The binder covers a surface of an EthD domain-containing protein from Spirosomataceae made of two stretches of strand, their adjoining loops and one face of a helix. The strands offer backbone for hydrogen bonding, with aromatic, aliphatic and acidic side chains alongside. The binder is a nanobody, numbered sequentially along its chain rather than by an antibody scheme. All structures here, and all gains, losses and ties, are computed rather than measured.

Target: MDNFDKGVWNRLYYEGQHIAAELQPRLPGCRRRWAAIYKAGPTHPLSPWGEATYKYSVLAFELSEDLVDEYFSEEDKQNQVQIFAGSEADLIGILREQAIDPSLFTYPWKCDYPL

Starting nanobody: DVQLVESGGGLVQAGGSLRLSCAASGFTFSSYAMYWGRQAPGKGREWVSGISADSSVTAYASSVKGRFTISRDNAKNTLYLQMNNLKPEDTALYYCVKPAGGSAFIRYDTNADYYWGQGTQVTVSS

Co-folded model of the target and the binder:
């Protein structure tokens, strides 16, 4: 994928491990926002859809900054969106729709991704 | 105006089948992911199934997977739900659902608004 770091993309595509990016928060206050991309598999985050025919999902949400290194619940996540891609082309279309630059993606621990 | 008109509900014995239809108008049907939802008596609304604009992705609640099949005909502006091996637990008012915002992708969004049709009643007897 053109704008992803190659190592980061390989983590997702070949290793099936999620990747994450820090985004600009939408809510006011001391908050942080992330997006993560998951390949379809058993380590997927919770979803209202029990099963789907997809290859990737994009999960984005915000937390109060106070909760980043703490335990938190589903109710603490704000402005949450989860979007399902049937292909790599769909994944790029989703990122464009969400105004997320693929080059922002990195290893989850490098952006303090809390999941 | 967005209009979603469901049909095909009825009374059926357990193990039976029904096919629901939703006639959609007032928007570019082929540009949106579409959903079926339901509400059983005394319960909240629940998502049943979803389909992306080009049908490349489908999703099902675990309680209906393998029994229900969502489909669409973009030329006829119609959404379908084929329901097989029906159970009494499937008794509910079934709704055709359109996202208010423009998205071709199946999504869950805590801030999204949806248009819900009037619903069609499905009753499954023992």
């Amino acid at each position: 994928m053109d704008n992803f770091d190659k190592g980061v993309w390989n983590r997702l595509y070949y290793e099936g491990q999620h990747i994450a990016a820090e985004l600009q928060p939408r809510l006011p206050g001391c908050r942080r926002r992330w997006a993560a991309i998951y390949k379809a598999g058993p380590t997927h985050p919770l979803s209202p859809w029990g099963e789907a025919t997809y290859k990737y999902s994009v999960l984005a949400f915000e937390l109060s900054e106070d909760l980043v290194d703490e335990y938190f619940s589903e109710e603490d996540k704000q402005n949450q969106v989860q979007i399902f891609a049937g292909s790599e082309a769909d994944l790029i279309g989703i990122l464009r729709e969400q105004a997320i630059d693929p080059s922002l993606f990195t290893y989850p621990w490098k952006c303090d991704y809390p999941l | 105006d967005v209009q979603l008109v469901e049909s095909g509900g009825g009374l059926v014995q357990a193990g039976g089948s029904l096919r629901l239809s939703c006639a959609a108008s007032g928007f570019t049907f082929s540009s949106y992911a579409m959903y079926w939802g339901r509400q059983a008596p005394g319960k909240g609304r629940e998502w049943v199934s979803g389909i992306s604009a080009d049908s490349s992705v489908t999703a099902y609640a675990s309680s209906v997977k393998g029994r229900f099949t969502i489909s669409r005909d973009n030329a006829k502006n119609t959404l379908y739900l084929q329901m097989n091996n029906l159970k009494p637990e499937d008794t509910a008012l079934y709704y055709c659902v359109k996202p208010a915002g423009g998205s071709a992708f199946i999504r869950y969004d805590t801030n999204a608004d949806y248009y819900w049709g009037q619903g069609t009643q499905v009753t499954v007897s023992s």

At the start, binder T58 in CDR2 and Y60 in the framework pair with the backbone of target G50, E51 and T53, while binder Y35, W47 and A59 gather around target W49. In CDR3, I106, Y108 and T110 pair with target F84, Q82 and Q80, and binder F105 lies against the helix. Each mutant is made from the running best and compared with it.

## Mutant 1: S56R+D109N

Binder S56, in CDR2, grazes target T53 and D90, and D109, in CDR3, rests on target V81. In the prediction, the S56R+D109N variant seems to bind less strongly than the starting design. R56 only brushes target T53, N109 makes glancing contact with Q80 and V81, and hydrogen bonds from binder T58 to target T53 and binder N111 to target N79 disappear. Both patches loosen, so either replacement could be responsible.

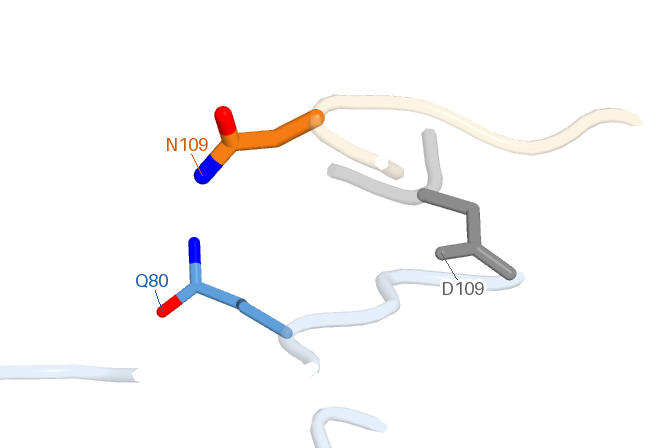
D109N near target Q80, with the old binder laid onto the new pose; in the close-ups the old side chain is gray, the new one orange and target residues blue. Dashes in these pictures mark polar contacts in a single prediction; the description keeps to bonds found in a majority of the models.

## Mutant 2: F105Y

Binder F105 lies across target I83 and the helix residues D90, G93, I94 and E97. F105Y appears to improve predicted binding and becomes the running best. Tyrosine touches the same five residues, so the contacts alone do not explain the gain. Perhaps a ring with a hydroxyl better suits a hydrophobic patch bordered by acids.

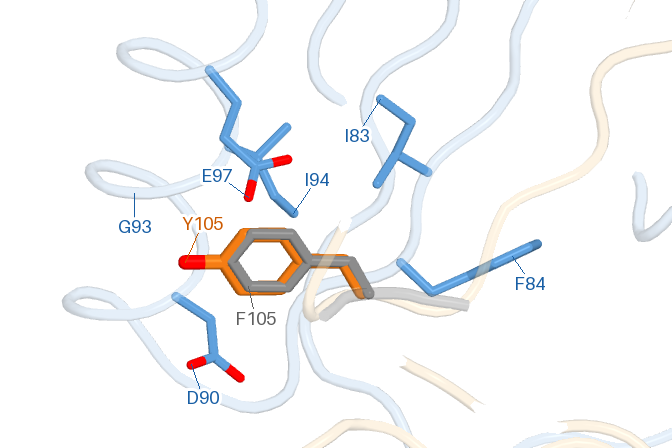
F105Y among target I83, F84, D90, G93, I94 and E97.

## Mutant 3: Y105H

Histidine replaces the new tyrosine, which spans target I83 and the helix face. A quick computed pass on Y105H suggests that it hurts binding. The smaller ring keeps target I83, D90 and I94 but loses G93 and E97. Hydrogen bonds from binder S56 to target D90 and binder S103 to target E97 also go, although binder V57 now meets target Y54. Reduced coverage of the helix is the likely cost.

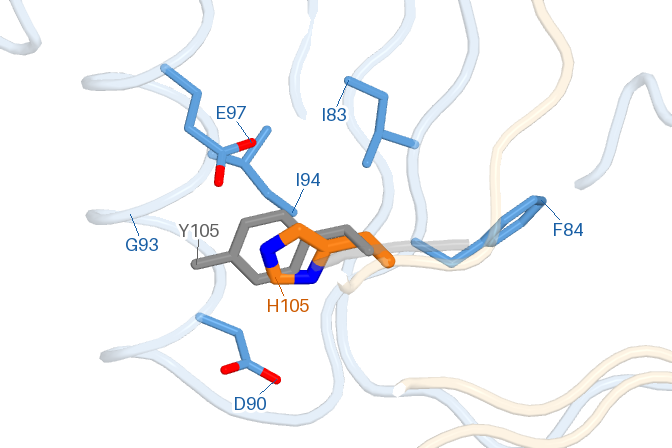
Y105H with target I83, F84, D90, G93, I94 and E97.

## Mutant 4: I106T

Binder I106, in CDR3, sets its side chain against target W49 and F84 and pairs its backbone with F84. The I106T variant is predicted to bind far less strongly than the running best. The nanobody adopts a different pose, in which T106 merely grazes target L115. Threonine keeps the branched shape but is shorter and polar, probably a poor match for two aromatic partners.

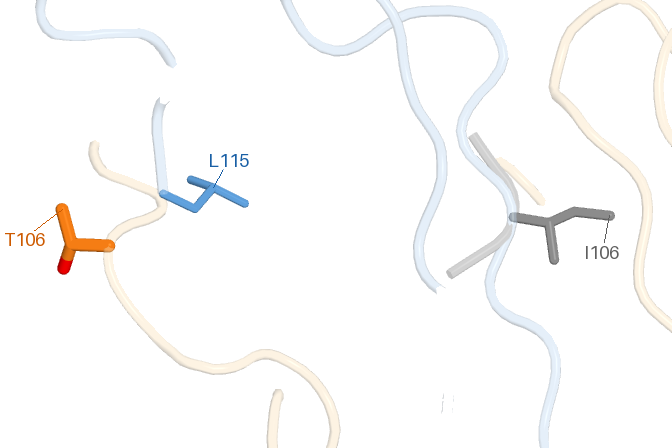
I106T near target L115, with the old binder laid onto the new pose.

## Mutant 5: D109M

Binder D109 leans on target V81, between two CDR3 residues that pair with the target's backbone. D109M appears to impair modelled binding severely. Methionine still contacts V81, but the pose shifts, and binder S56 and N111 lose their hydrogen bonds to target D90 and N79. Despite its hydrophobic neighbour, aspartate may matter for holding the loop in shape.

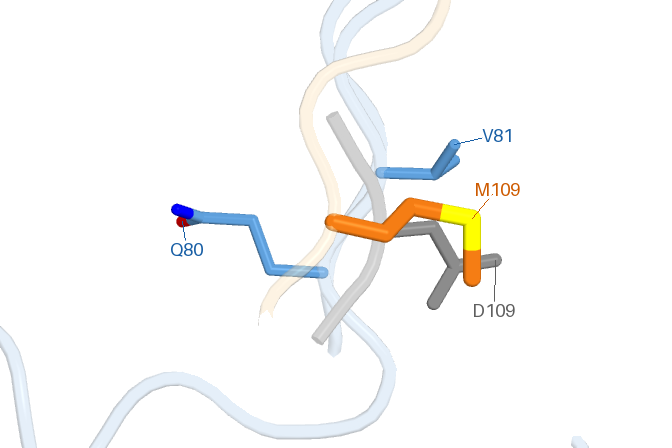
D109M beside target Q80 and V81.

## Mutant 6: P99L+R107T

Both positions are in CDR3. P99 has no lasting contact with the target, and R107 rests on target I83, its initial salt bridge to E97 already absent in the running best. On a computed pass, P99L+R107T seems to help binding, and both replacements are carried forward with F105Y.

L99 also makes no consistent contact, T107 keeps I83, and binder S56 loses its hydrogen bond to target D90, so the contacts offer no explanation. Threonine may favor the extended backbone needed for pairing, or leucine may settle the base of the loop, but neither is tested alone.

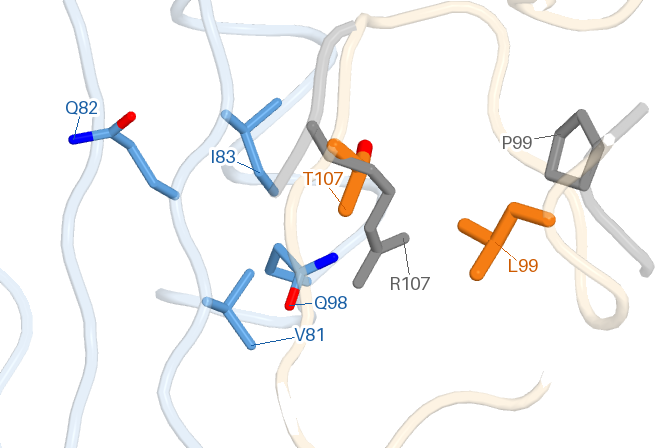
P99L+R107T with target V81, Q82, I83 and Q98.

## Mutant 7: Y35N+Y105D

Binder Y35, in CDR1, touches target W49, while Y105 covers target I83 and the helix. By the prediction, the Y35N+Y105D variant binds far less strongly than the running best. No reliable pose emerges. Two aromatic rings are removed, and aspartate would bring a negative charge near target D90 and E97; any of these changes could contribute.

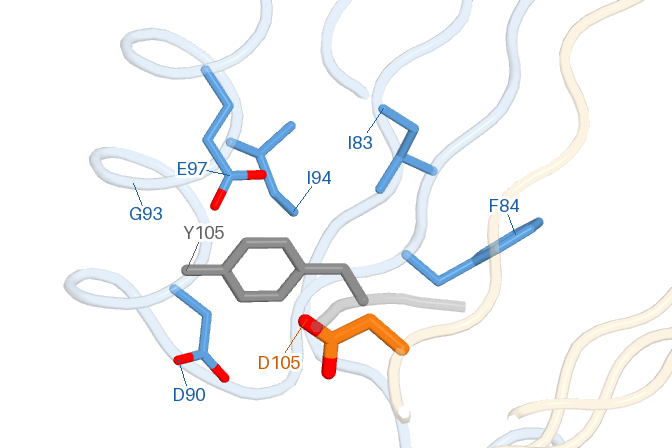
Y105D with target I83, F84, D90, G93, I94 and E97.

## Mutant 8: Y35P+Y108S

Binder Y35 sits against target W49, and Y108, in CDR3, lies on target P48 while pairing with the backbone of Q82. Y35P+Y108S appears to impair predicted binding greatly. The nanobody cannot be placed with confidence. Both rings are lost from the same target loop, and proline may also distort the nanobody's own strand, but these effects cannot be separated.

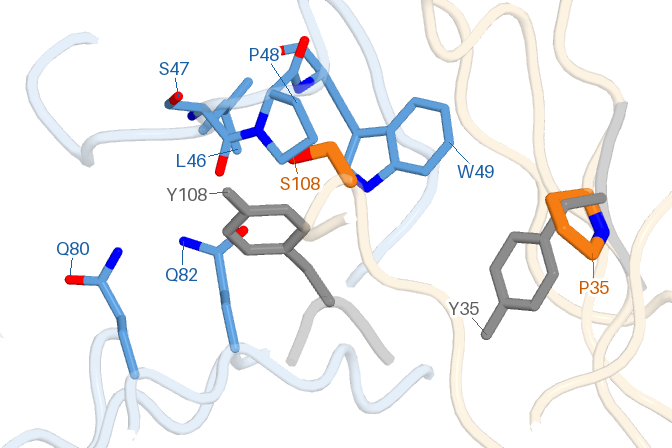
Y35P+Y108S laid onto the earlier design's pose, with target L46, S47, P48, W49, Q80 and Q82.

## Mutant 9: Y105M

A flexible, nonpolar chain replaces the binder ring that spans target I83 and the helix. The computed verdict on Y105M is that it seems to hurt binding. Like histidine, methionine holds target I83, D90 and I94 and gives up G93 and E97. Hydrophobic character alone apparently does not make up for the breadth of tyrosine.

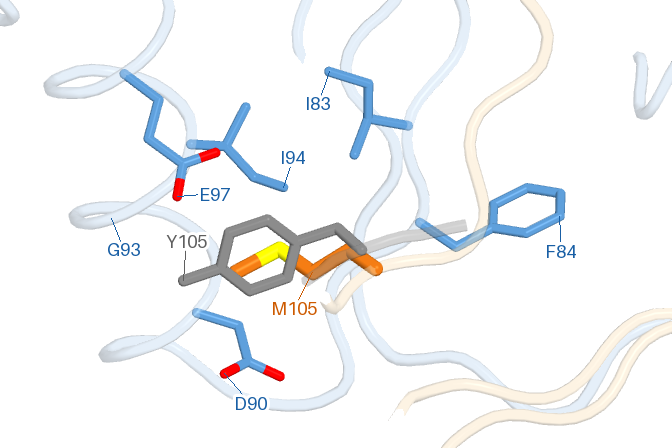
Y105M against target I83, F84, D90, G93, I94 and E97.

## Mutant 10: Y105V

Here short, branched valine replaces binder Y105, which reaches along the target helix from D90 to E97. The Y105V variant is expected to bind far less strongly than the running best. Only target I83 and I94 remain in contact, and binder S103 loses its hydrogen bond to target E97. Valine probably lacks the reach to cover this patch.

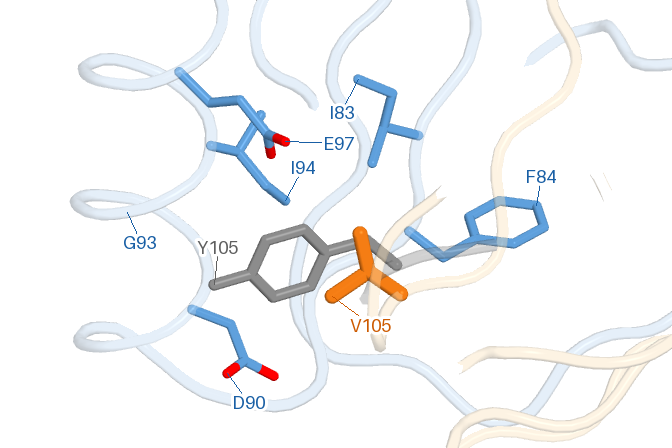
Y105V with target I83, F84, D90, G93, I94 and E97.

## Mutant 11: S103A

Binder S103, in CDR3, hydrogen-bonds to target E97. S103A appears to impair binding in the model. Alanine only skims E97, and the bond is gone. Because the replacement removes just the hydroxyl, this is fairly direct evidence that the hydrogen bond contributes.

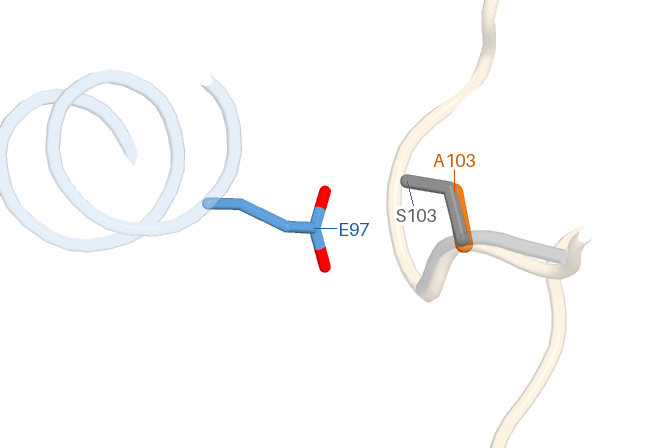
S103A beside target E97.

## Mutant 12: S103I+I106S

Binder S103 supplies that bond to target E97, and I106 nestles against target W49 and F84. A computed pass on S103I+I106S suggests that it hurts binding badly. The nanobody moves to another pose, where neither new residue keeps a steady hold on the target. The resemblance to I106T points toward position 106, though this pair cannot apportion the loss.

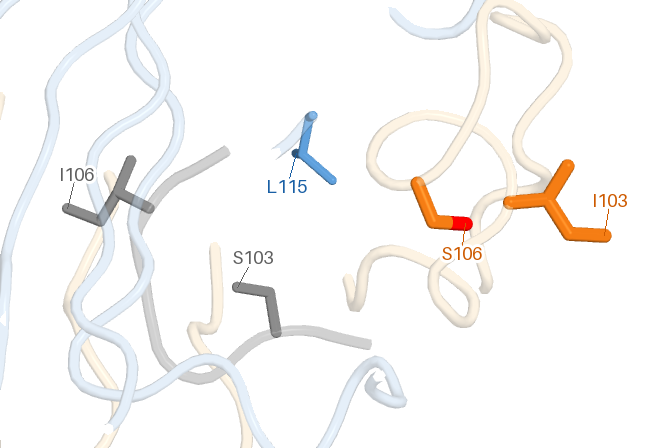
S103I+I106S with target L115, the old binder laid onto the new pose.

## Mutant 13: Y105Q

Glutamine puts a neutral amide where binder Y105 covers target I83 and the helix. The Y105Q variant seems, in the prediction, to bind about as strongly as the running best, which keeps its tyrosine. Glutamine has the same reduced footprint as histidine and methionine, on target I83, D90 and I94, but adds a hydrogen bond to D90. That bond plausibly offsets the lost packing, so a ring is not the only workable choice.

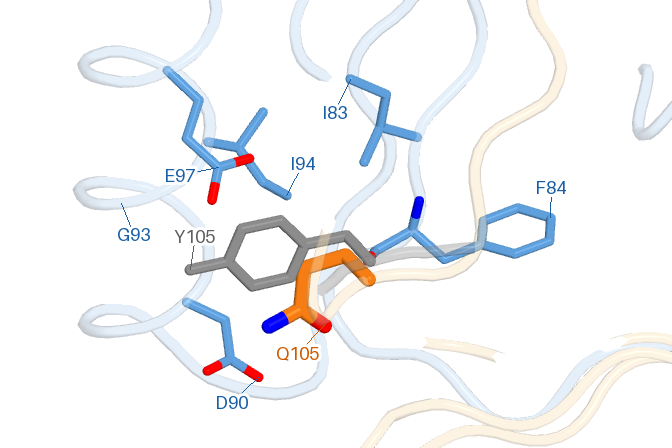
Y105Q among target I83, F84, D90, G93, I94 and E97.

## Mutant 14: Y108K

Binder Y108 lays its ring on target P48 and pairs its backbone with target Q82. Y108K appears to weaken predicted binding. Lysine preserves both contacts and also reaches target W49, but binder W47 loses touch with P48. A flexible, charged chain is probably a poorer partner for proline than a flat aromatic face.

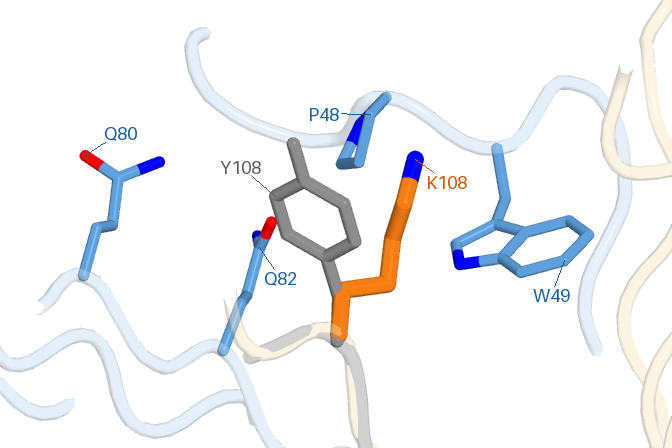
Y108K with target P48, W49, Q80 and Q82.

## Mutant 15: I106S

Serine now replaces binder I106, the partner of target W49 and F84, with S103 left intact. The computed reading of I106S is that it hurts binding severely. There is no dependable pose to inspect. This replacement is thus enough for a large loss without S103I, and together with I106T it suggests that the backbone pairing needs hydrophobic bulk behind it.

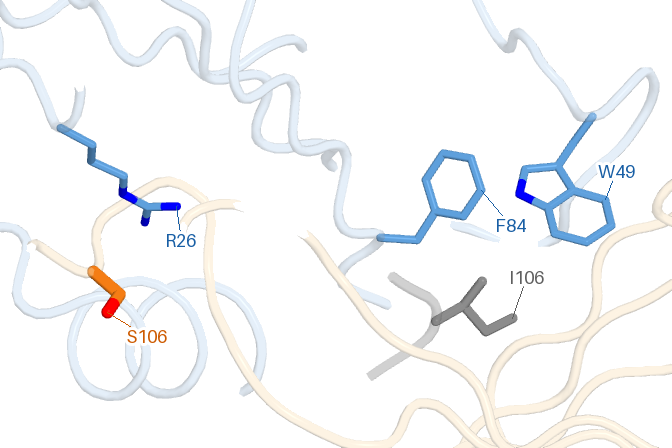
I106S laid onto the earlier design's pose, with target R26, W49 and F84.

## Mutant 16: Y35F+Y105G

Binder Y35, on target W49, gives up its hydroxyl, and Y105, on target I83 and the helix, its whole side chain. The Y35F+Y105G variant is modelled to bind far less strongly than the running best.

F35 still meets W49, whereas G105 scarcely reaches target I83, F84 and I94. Binder T58 loses hydrogen bonds to target T53, and binder W47 leaves target P48. New hydrogen bonds from binder S56 to target D90 and from the binder's A104 backbone to target E97 do not compensate. Glycine is the likelier cause, given the valine result, but Y35F is never tested alone.

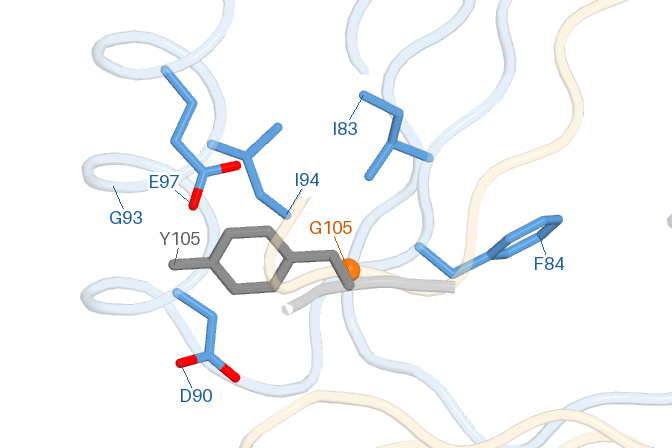
Y105G with target I83, F84, D90, G93, I94 and E97.

## Mutant 17: S103K

A positive charge replaces binder S103, the hydrogen-bond partner of target E97. S103K appears to impair computed binding. Lysine lies against E97 without forming a salt bridge or hydrogen bond. As with alanine, losing a well-placed hydroxyl seems to be the cost, and opposite charge alone does not repay it.

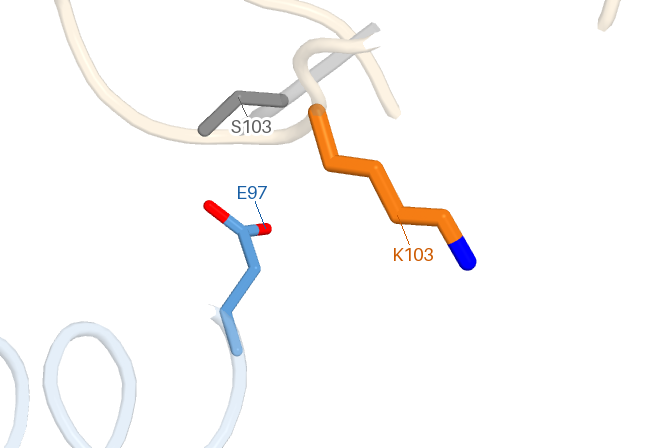
S103K beside target E97.

## Mutant 18: A59S

Binder A59, in CDR2, tucks against target W49 and A52. On a computed pass, A59S seems binding-neutral, and alanine stays. Serine makes no persistent target contact, and binder Y35, W47 and Y105 lose touch with target W49, P48 and I83, respectively. Meanwhile binder V57 gains target Y54 and binder Y108 gains target F84, so the changes may roughly cancel.

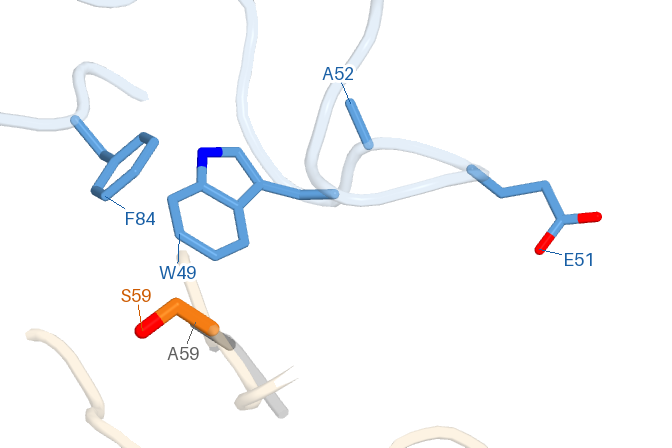
A59S with target W49, E51, A52 and F84.

## What the target wants

The best design overall is P99L+F105Y+R107T, predicted to bind far more strongly than the start, with a confidently modelled interface.

Final nanobody: DVQLVESGGGLVQAGGSLRLSCAASGFTFSSYAMYWGRQAPGKGREWVSGISADSSVTAYASSVKGRFTISRDNAKNTLYLQMNNLKPEDTALYYCVKLAGGSAYITYDTNADYYWGQGTQVTVSS

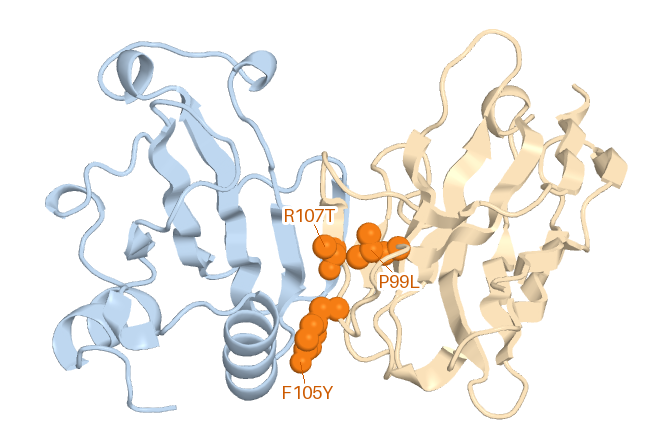
The whole final complex, with the target pale blue, the binder pale orange and the side chains that differ from the start as orange spheres.

The predictions favor a binder that pairs with both target strands, through binder T58 and Y60 on one and I106, Y108 and T110 along the other, and backs that pairing with side-chain packing. They favor hydrophobic isoleucine at binder position 106, against target W49 and F84, and tyrosine over lysine at 108, against target P48. Binder Y35, W47 and A59 complete the packing around W49. Position 59 tolerates serine, while the needs of 35 remain uncertain because it never changes alone.

On the helix, the predictions favor tyrosine at binder position 105, with glutamine about equal, and serine at 103 for its hydrogen bond to target E97. They also favor keeping binder D109 and taking L99 and T107 as a pair. They disfavor small polar residues at 106, side chains at 105 that give up helix coverage without gaining a hydrogen bond, and replacements at 103 that sacrifice the bond to E97, even when they bring a complementary charge.